Side-chain substitutions in a minibinder designed against a Janibacter RNA methyltransferase

The starting design is an 80-residue helical minibinder that lies against an RNA methyltransferase from Janibacter, possibly a single domain of the enzyme, mainly through its second and fourth helices.

Target sequence: MAIDEQLADRVRDALFARGIEWEERRMFGALIFLVGGSILMGVRGGGGLLVRVDPQEGERLLADAGRYYARVADMGGRGMGPSWLDVSPDAVEDETGLAHWIEACLRRAP

Starting binder sequence: PEEVLRELREYLKKEEYFDVLFKLAEVVSKLSLKEAVELMRKVREMVKEQVKENPSKAVEALYEMMEKEYEELKEELKNQ

Structure prediction before any mutation:
């Protein structure tokens, strides 16, 4: 599936505006953003984000999933929560939503 | 690199498959393309063993992702 280039550009803009240096790597069907040599998030083919958060934060966000438009990320039907979340394109449709998820990932990153 | 393989094997045993993917992405970003291909070859074999010993839709999906990425990296190396 094609990478959501508009979402990728918005992630780049958000990191640039924060003065954060990052690297990008295309692997496993996603455009992966690395900050400080650690994974920040992945922009999935087909849109949305694959994110890693602290387990406690993941549980909190999933308890209010309707507000954040996030679900436990799964592979072949196996859920990998609460640390791995699949963030729908709707969640990051506006800049406030995208900022929320970038900040959540930054709090997890070393 | 032997510590990386040990860590990845532990993730596979725990069936924490996104941790496998993202640990690989972190490590590969620090390697030469030649080193990355060699690492992916080894990890691909580890996942194949897991598929044979304890098959599931999840680990099969992981294996498919490993195969595809390994082939893409090999192709990239040939074009270098």
């Amino acid at each position: 599936m094609a990478i959501d280039e508009q979402l990728a550009d918005r992630v780049r803009d958000a990191l640039f505006a924060r003065g954060i240096e990052w690297e990008e790597r295309r692997m496993f069907g996603a455009l992966i953003f690395l900050v400080g040599g650690s994974i920040l998030m992945g922009v999935r083919g087909g849109g949305g984000l694959l994110v890693r958060v602290d387990p406690q934060e993941g549980e909190r966000l999933l308890a209010d999933a309707g507000r954040y438009y996030a679900r436990v990320a799964d592979m072949g039907g196996r859920g990998m929560g609460p640390s791995w979340l699949d963030v729908s394109p709707d969640a990051v449709e506006d800049e406030t939503g995208l900022a929320h998820w970038i900040e959540a990932c930054l709090r997890r990153a070393p | 690199p032997e510590e990386v393989l040990r860590e990845l094997r532990e993730y596979l045993k725990k069936e924490e498959y996104f941790d496998v993917l993202f640990k690989l992405a972190e490590v590969v970003s620090k390697l030469s393309l030649k080193e990355a291909v060699e690492l992916m070859r080894k990890v691909r074999e580890m996942v194949k063993e897991q598929v044979k010993e304890n098959p599931s839709k999840a680990v099969e999906a992981l294996y498919e992702m490993m195969e595809k990425e390994y082939e893409e990296l090999k192709e990239e190396l040939k074009n270098q």

On the second helix, Phe18 and Phe22 lie against a hydrophobic target surface that includes Leu50 and Trp84, while Glu26 hydrogen-bonds to the backbone of target Ile39. On the fourth, Leu62 and Met65 touch target Met75, and Glu69 hydrogen-bonds to the backbone of target Phe28. Binder Glu15 and Asp19 form salt bridges with target Arg78 and Arg52, respectively. All structures and effects described here come from computation, not experiment. Each trial makes several substitutions in the parent, the best binder so far, and is compared with it.

Trial 1, F22M/A25V, leaves predicted binding about the same. Val25 packs against target Met27, Phe28, Ile32 and Ile39, where alanine made only marginal contact, but Met22 loses the phenylalanine's contacts with target Ile32 and Leu50. Gain and loss may cancel, and the parent is kept.

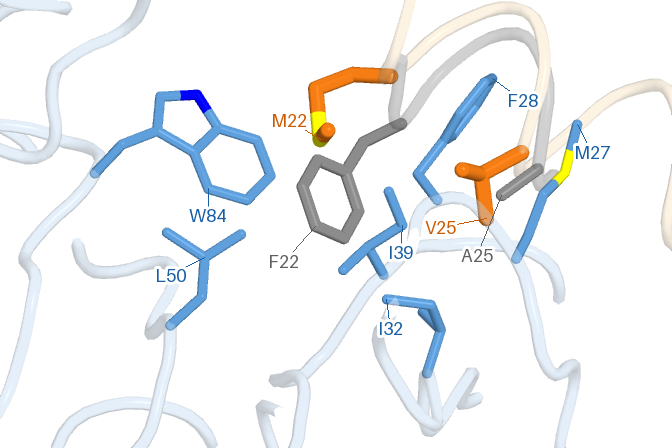
A25V and F22M near target Met27, Phe28, Ile32 and Trp84, with old side chains in gray, new ones in orange and target residues in blue. Dashes in these pictures mark polar contacts in a single prediction; the text goes by what most predictions agree on, which may be fewer bonds.

In trial 2, D19E/S29G/A58D/L62I, predicted binding is much weaker. Glu19 and Ile62 preserve the contacts of their predecessors, and position 29 is peripheral. Asp58 hydrogen-bonds to the backbone of the target loop around Met75 but brings its negative charge close to target Asp74. Repulsion could contribute, as could binder Tyr17 and Leu21 losing contact with that methionine.

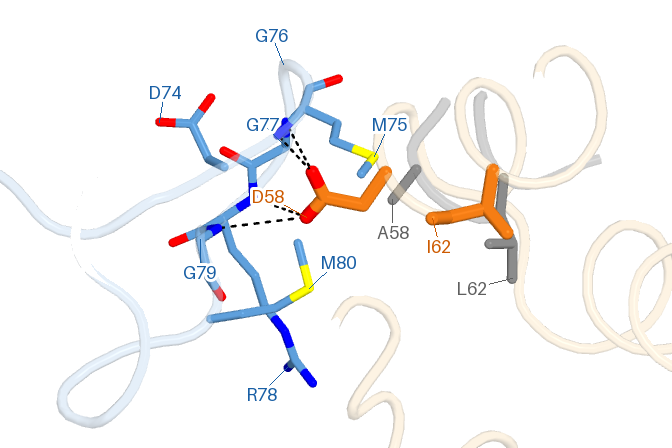
A58D and L62I beside the target loop from Asp74 to Met80.

Trial 3, F22I/E26I/L62N/E69Y, ranks far worse, and no reliable binding mode emerges. It removes both carboxylates that hydrogen-bonded to the target backbone and puts a polar amide where Leu62 met target Met75. Any of these could be responsible.

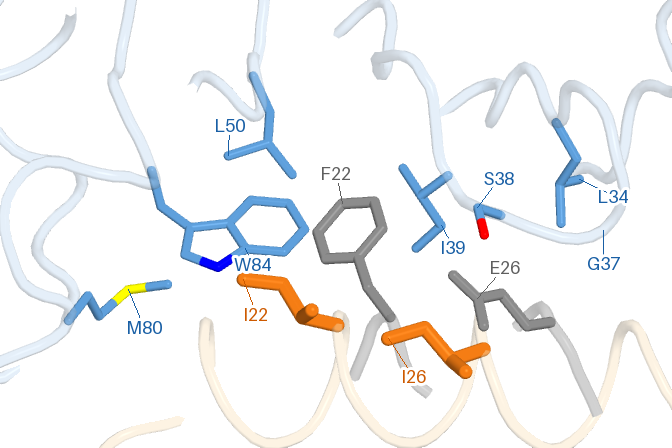
F22I and E26I near target Leu34, Ile39, Leu50 and Trp84.

K14E/M40R/M65I, in trial 4, is predicted to impair binding. Position 14 remains marginal, and Ile65 still touches target Phe28 and Met75. Arg40, however, gives up the methionine's packing against target Met27 and Phe28, which suggests that a charged group is a poor replacement beside these nonpolar side chains.

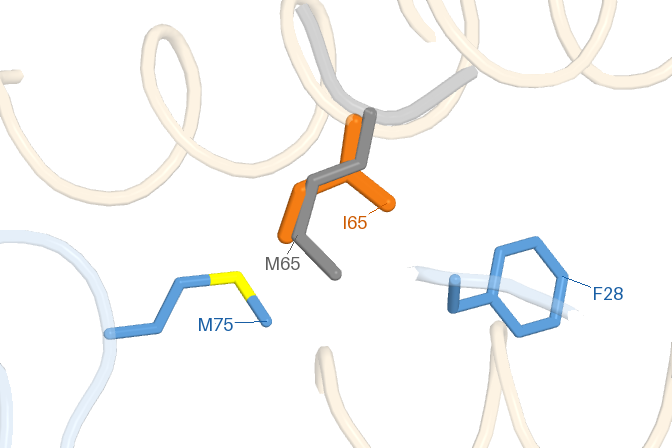
M65I beside target Phe28 and Met75.

For trial 5, E15V/D19E/M66R/E69H, the predicted effect is strongly negative, and the binder cannot be placed with confidence. In the parent, Met66 and Glu69 both contact target Phe28. Adding a charge at the first and removing the hydrogen-bonding carboxylate at the second may undo that site.

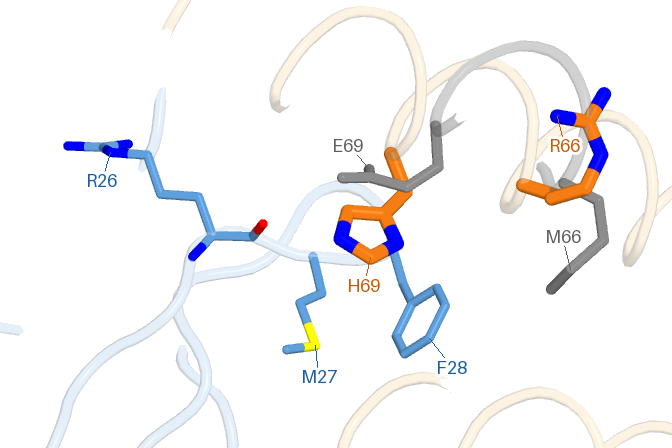
E69H and M66R near target Arg26, Met27 and Phe28.

Trial 6 introduces A25L/V28R/L73E and ranks worse. Leu25 reaches widely, from target Arg25 to Ile39, so added contact alone does not ensure a gain. Binder Arg28 keeps the valine's contact with target Met27 but loses target Arg25, perhaps through like-charge repulsion, while Glu73 hardly meets the target.

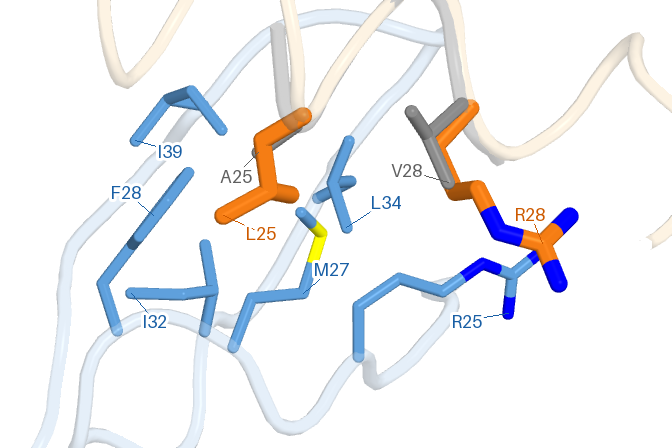
A25L and V28R near target Arg25, Met27, Phe28 and Ile32.

Trial 7, E15A/F22M, is predicted to improve binding. Ala15 gives up the salt bridge with target Arg78 but retains the packing and the hydrogen bond made by its own backbone. Met22 covers target Ile32, Ile39 and Trp84, though not Leu50. The contacts do not explain the gain, but the salt bridge appears dispensable. This variant becomes the parent.

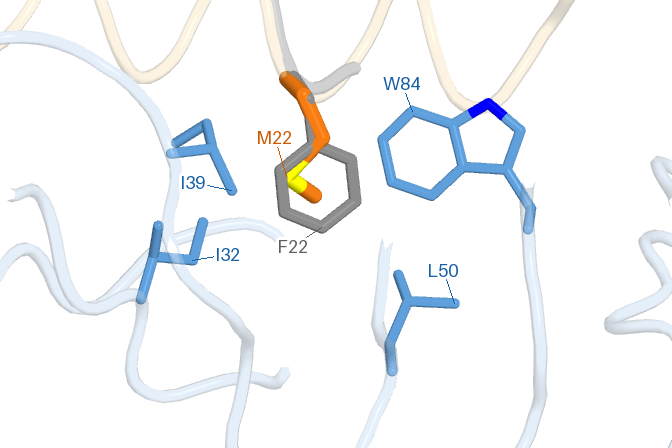
F22M among target Ile32, Ile39, Leu50 and Trp84.

With E16K/F18Y/L24F/E69D in trial 8, predicted binding is stronger. Tyr18 keeps the ring packing of phenylalanine and adds hydrogen bonds to target Arg44 and the backbone of target Asp74, as a hydroxyl at the rim of a hydrophobic patch can. Phe24 extends the leucine's contact from target Phe28 to Met27. Asp69 preserves the backbone hydrogen bond, and Lys16 makes no consistent contact. The aromatic residues are plausible contributors, though neither is tested alone, and all four substitutions are carried forward.

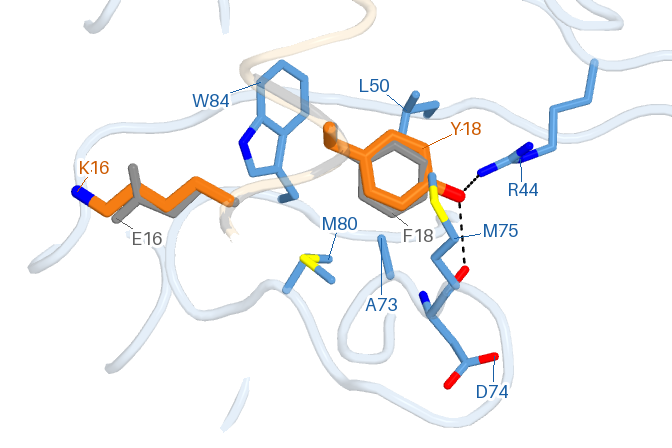
F18Y and E16K, with target Arg44, Leu50, Asp74 and Trp84.

Y17H/Y18I/M22G, in trial 9, is predicted to diminish binding severely and yields no dependable complex. All three side chains shrink, and glycine also tends to destabilize a helix. Much of the surface that covered target Met75, Met80 and Trp84 is presumably lost.

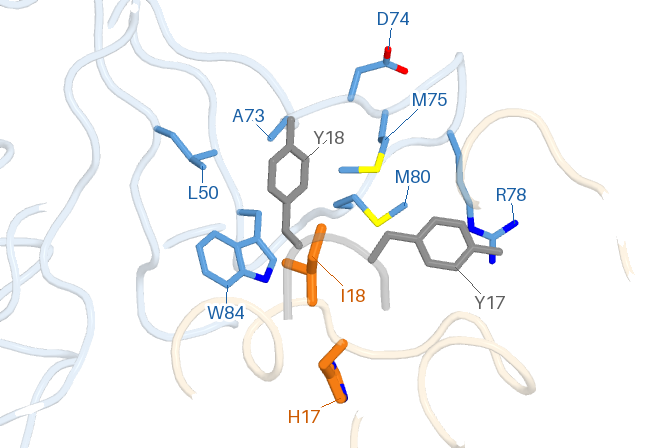
Y18I and Y17H, laid onto the parent's pose, near target Met75, Arg78, Met80 and Trp84.

Trial 10, A25V/M65Q/D69E, ranks better. Val25 turns the alanine's glancing contacts into packing against target Arg25, Met27, Phe28 and Ile32. Gln65 largely withdraws from target Phe28 and Met75, and the restored Glu69 makes the same contacts as aspartate. Filling the space at position 25 may help, although valine brought no net gain in trial 1, so its value could depend on context. This design is the new parent.

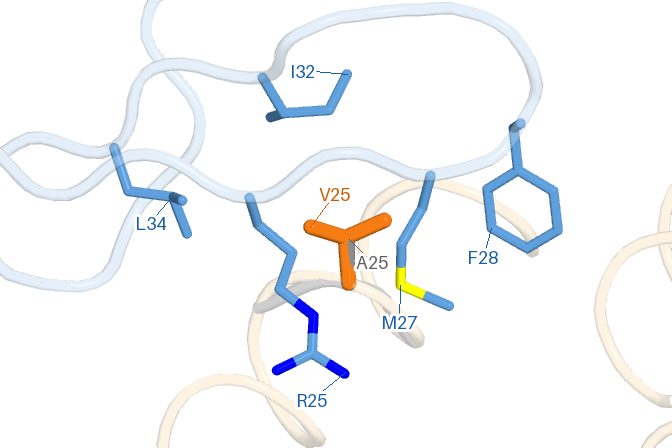
A25V against target Arg25, Met27, Phe28 and Ile32.

In trial 11, K14E/A15E/Y18F/A61Y is predicted to impair binding greatly. Glu15 regains the salt bridge with target Arg78, Glu14 only brushes that residue, and Tyr61 extends from target Met75 to Gly76. However, Phe18 lacks the tyrosine's hydrogen bond to the target Asp74 backbone, and binder Tyr17 leaves target Arg78 and Met80. The fit against this loop seems to matter more than the recovered charge pair.

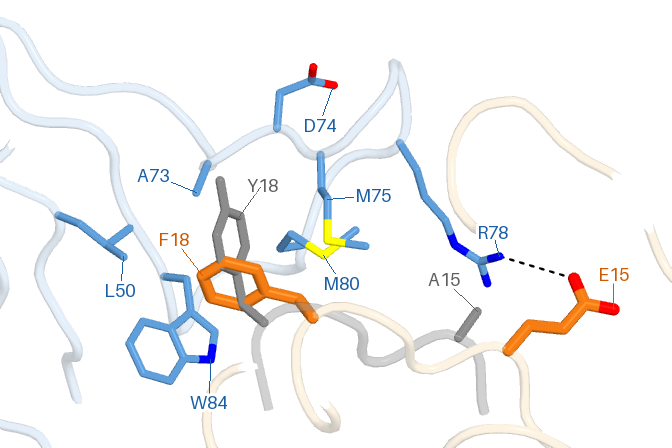
Y18F and A15E near target Asp74, Met75, Arg78 and Trp84.

Predicted binding is far weaker with Y18E/F24Y/A61K in trial 12. Tyr24 and Lys61 keep the contacts of the residues they replace. Glu18 loses target Ala73 and the hydrogen bond to Asp74, and it sets a carboxylate among target Leu50, Met75, Met80 and Trp84, where shedding its water is likely to be costly.

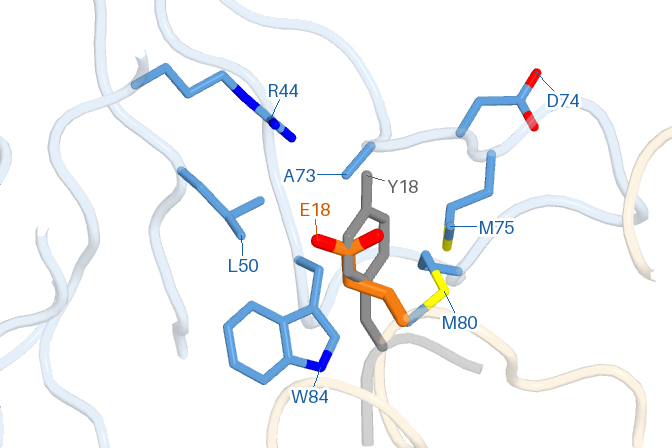
Y18E among target Leu50, Asp74, Met75, Met80 and Trp84.

Trial 13, K57H/E69L, has a large negative predicted effect and leaves the binder's position uncertain. Lys57 only grazed target Gly76, so suspicion falls on Leu69. Leucine could pack against target Met27 and Phe28, but its side chain cannot accept the backbone hydrogen bond.

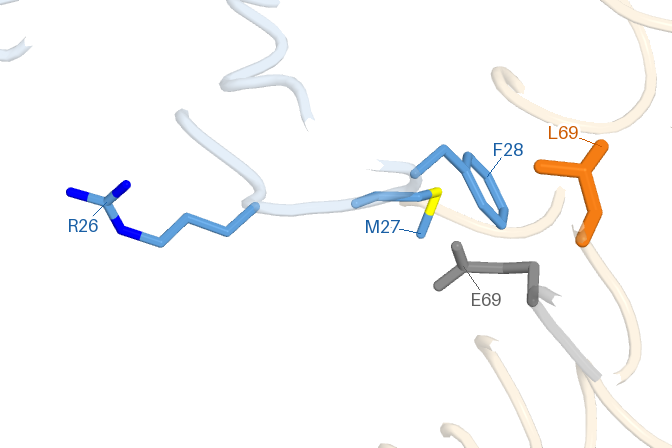
E69L beside target Arg26, Met27 and Phe28.

E26K/A58S ranks worse in trial 14. Ser58 touches target Arg78 as alanine did. In this parent, Glu26 packs against target Leu34 and Ser38, hydrogen-bonds to the Ile39 backbone and pairs with Arg52, whereas Lys26 merely touches Ile39. Reversing the charge at a site suited to an anion is the likely cost.

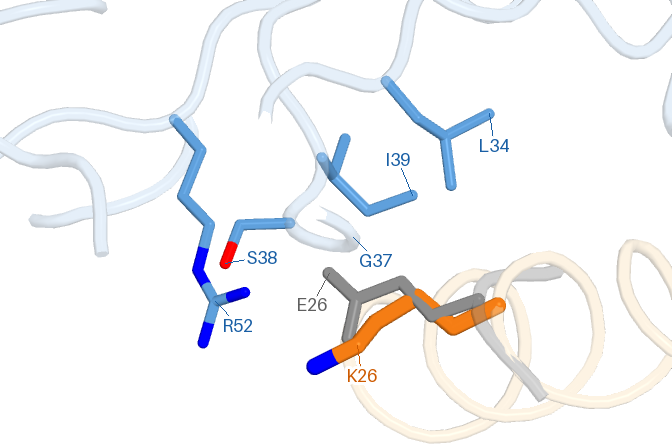
E26K near target Leu34, Ser38, Ile39 and Arg52.

Trial 15, P1M/Y18F/D19L/K78A, is predicted to diminish binding. Binder positions 1 and 78 make no lasting contact. Phe18 keeps its packing but loses the hydrogen bond to target Asp74, and Leu19 exchanges the hydrogen bond to target Trp84 for contact with Met80. Binder Tyr17 also loses target Met75, Arg78 and Met80. Extra nonpolar surface apparently does not compensate.

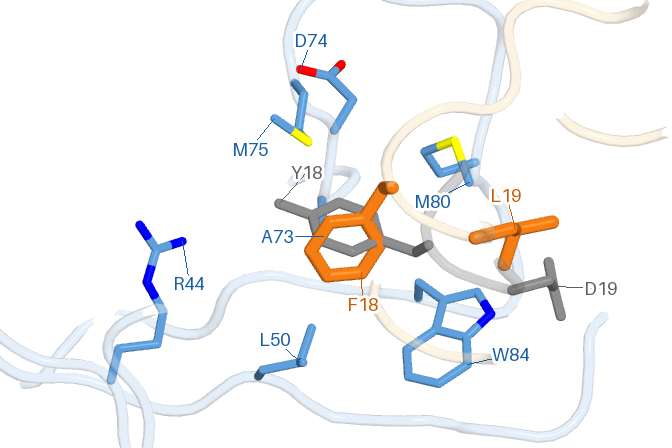
Y18F and D19L near target Asp74, Met80 and Trp84.

With L21A/V25F/E26Q/L62H, trial 16 ranks much worse and gives no trustworthy placement. Ala21 shortens a side chain that spanned target Phe28 and Met75, and His62 makes a hydrophobic contact more polar. Phe25 may overfill the valine's space, while Gln26 lacks the charge to pair with target Arg52. These effects cannot be separated.

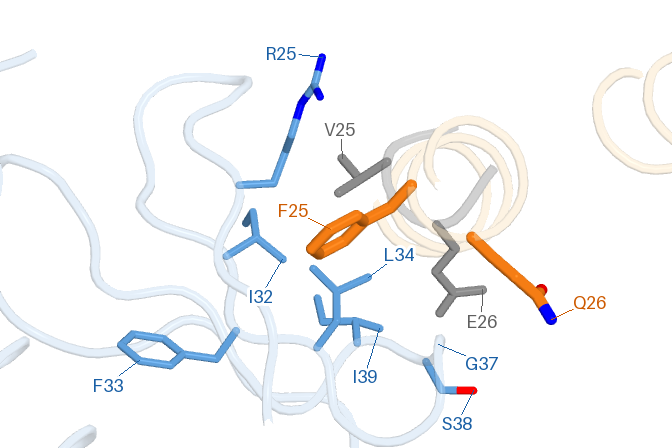
V25F and E26Q, laid onto the parent's pose, near target Arg25, Ile32, Leu34 and Ile39.

For L62R/Q65E/E69V in trial 17, predicted binding is much weaker, with no well-defined complex. Gln65 contributed little contact, so the likelier causes are the charge introduced where Leu62 met target Met75 and the inability of valine to hydrogen-bond to the target Phe28 backbone.

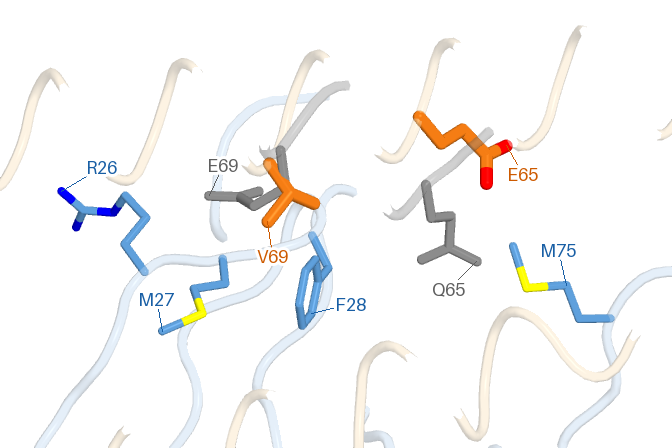
E69V and Q65E near target Met27, Phe28 and Met75.

The predicted effect of V25Q/A58W/L62Q/E69M, in trial 18, is sharply negative, and the binding mode is unresolved. Glutamines replace two aliphatic contact residues, tryptophan may crowd target Arg78, and Met69 removes the carboxylate beside target Phe28.

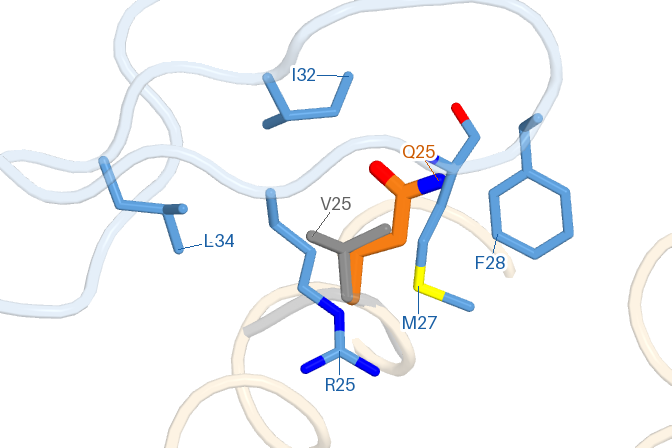
V25Q, laid onto the parent's pose, near target Arg25, Met27, Phe28 and Ile32.

Trial 19, E26Y/E69K, is predicted to impair binding severely. Tyr26 touches only target Gly37, giving up the glutamate's backbone hydrogen bond and salt bridge. Lys69 still packs against target Met27 and Phe28 but no longer bonds to the backbone. New polar contacts from binder Ser29 and Lys30 to target Arg25 and Glu23 do not appear to replace these interactions.

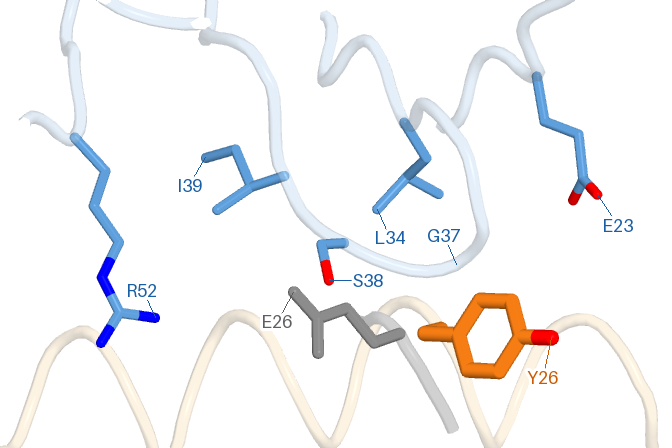
E26Y near target Gly37, Ile39 and Arg52.

The best design overall is that of trial 10, which differs from the start by E15A/E16K/F18Y/F22M/L24F/A25V/M65Q. It ranks far better than the starting design, and its interface is predicted with confidence.

Final binder sequence: PEEVLRELREYLKKAKYYDVLMKFVEVVSKLSLKEAVELMRKVREMVKEQVKENPSKAVEALYEQMEKEYEELKEELKNQ

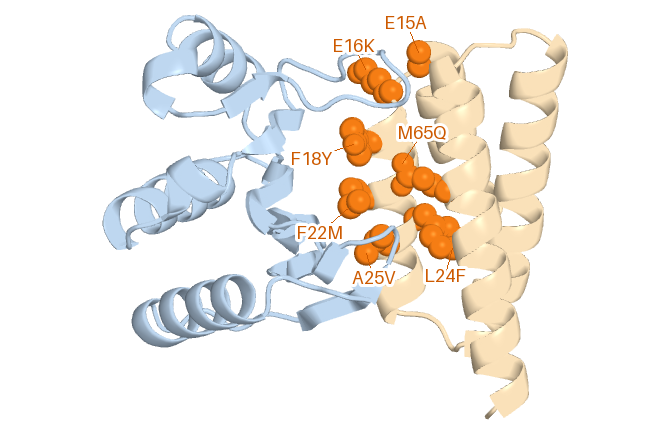
The final complex, with the target in pale blue, the binder in pale orange and the side chains that differ from the start as orange spheres.

Because substitutions were made in groups, the preferences of this target remain inferences. The predictions favor a hydrophobic face on the binder's second helix. Tyr18 covers target Leu50, Met75, Met80 and Trp84 while hydrogen-bonding to the Asp74 backbone, with Tyr17 packing alongside. Methionine or phenylalanine suits position 22. Leu21, Phe24 and a compact Val25 gather around target Phe28, supported from other helices by Met40 and Met66, while Leu62 and small residues at 58 and 61 meet the loop bearing target Met75 and Arg78.

The predictions also favor carboxylates at particular binder positions: Glu26 for the target Ile39 backbone and Arg52, glutamate or aspartate at 69 for the Phe28 backbone, and, more tentatively, Asp19 for Trp84. Every variant lacking the acid at 26 or 69 ranks worse, as does every variant that replaces Leu62. Other changes to avoid are a nonaromatic residue at 18, side chains larger than valine at 25, and charges placed at hydrophobic contacts or near like charges. The salt bridge from binder position 15 to target Arg78 appears unnecessary.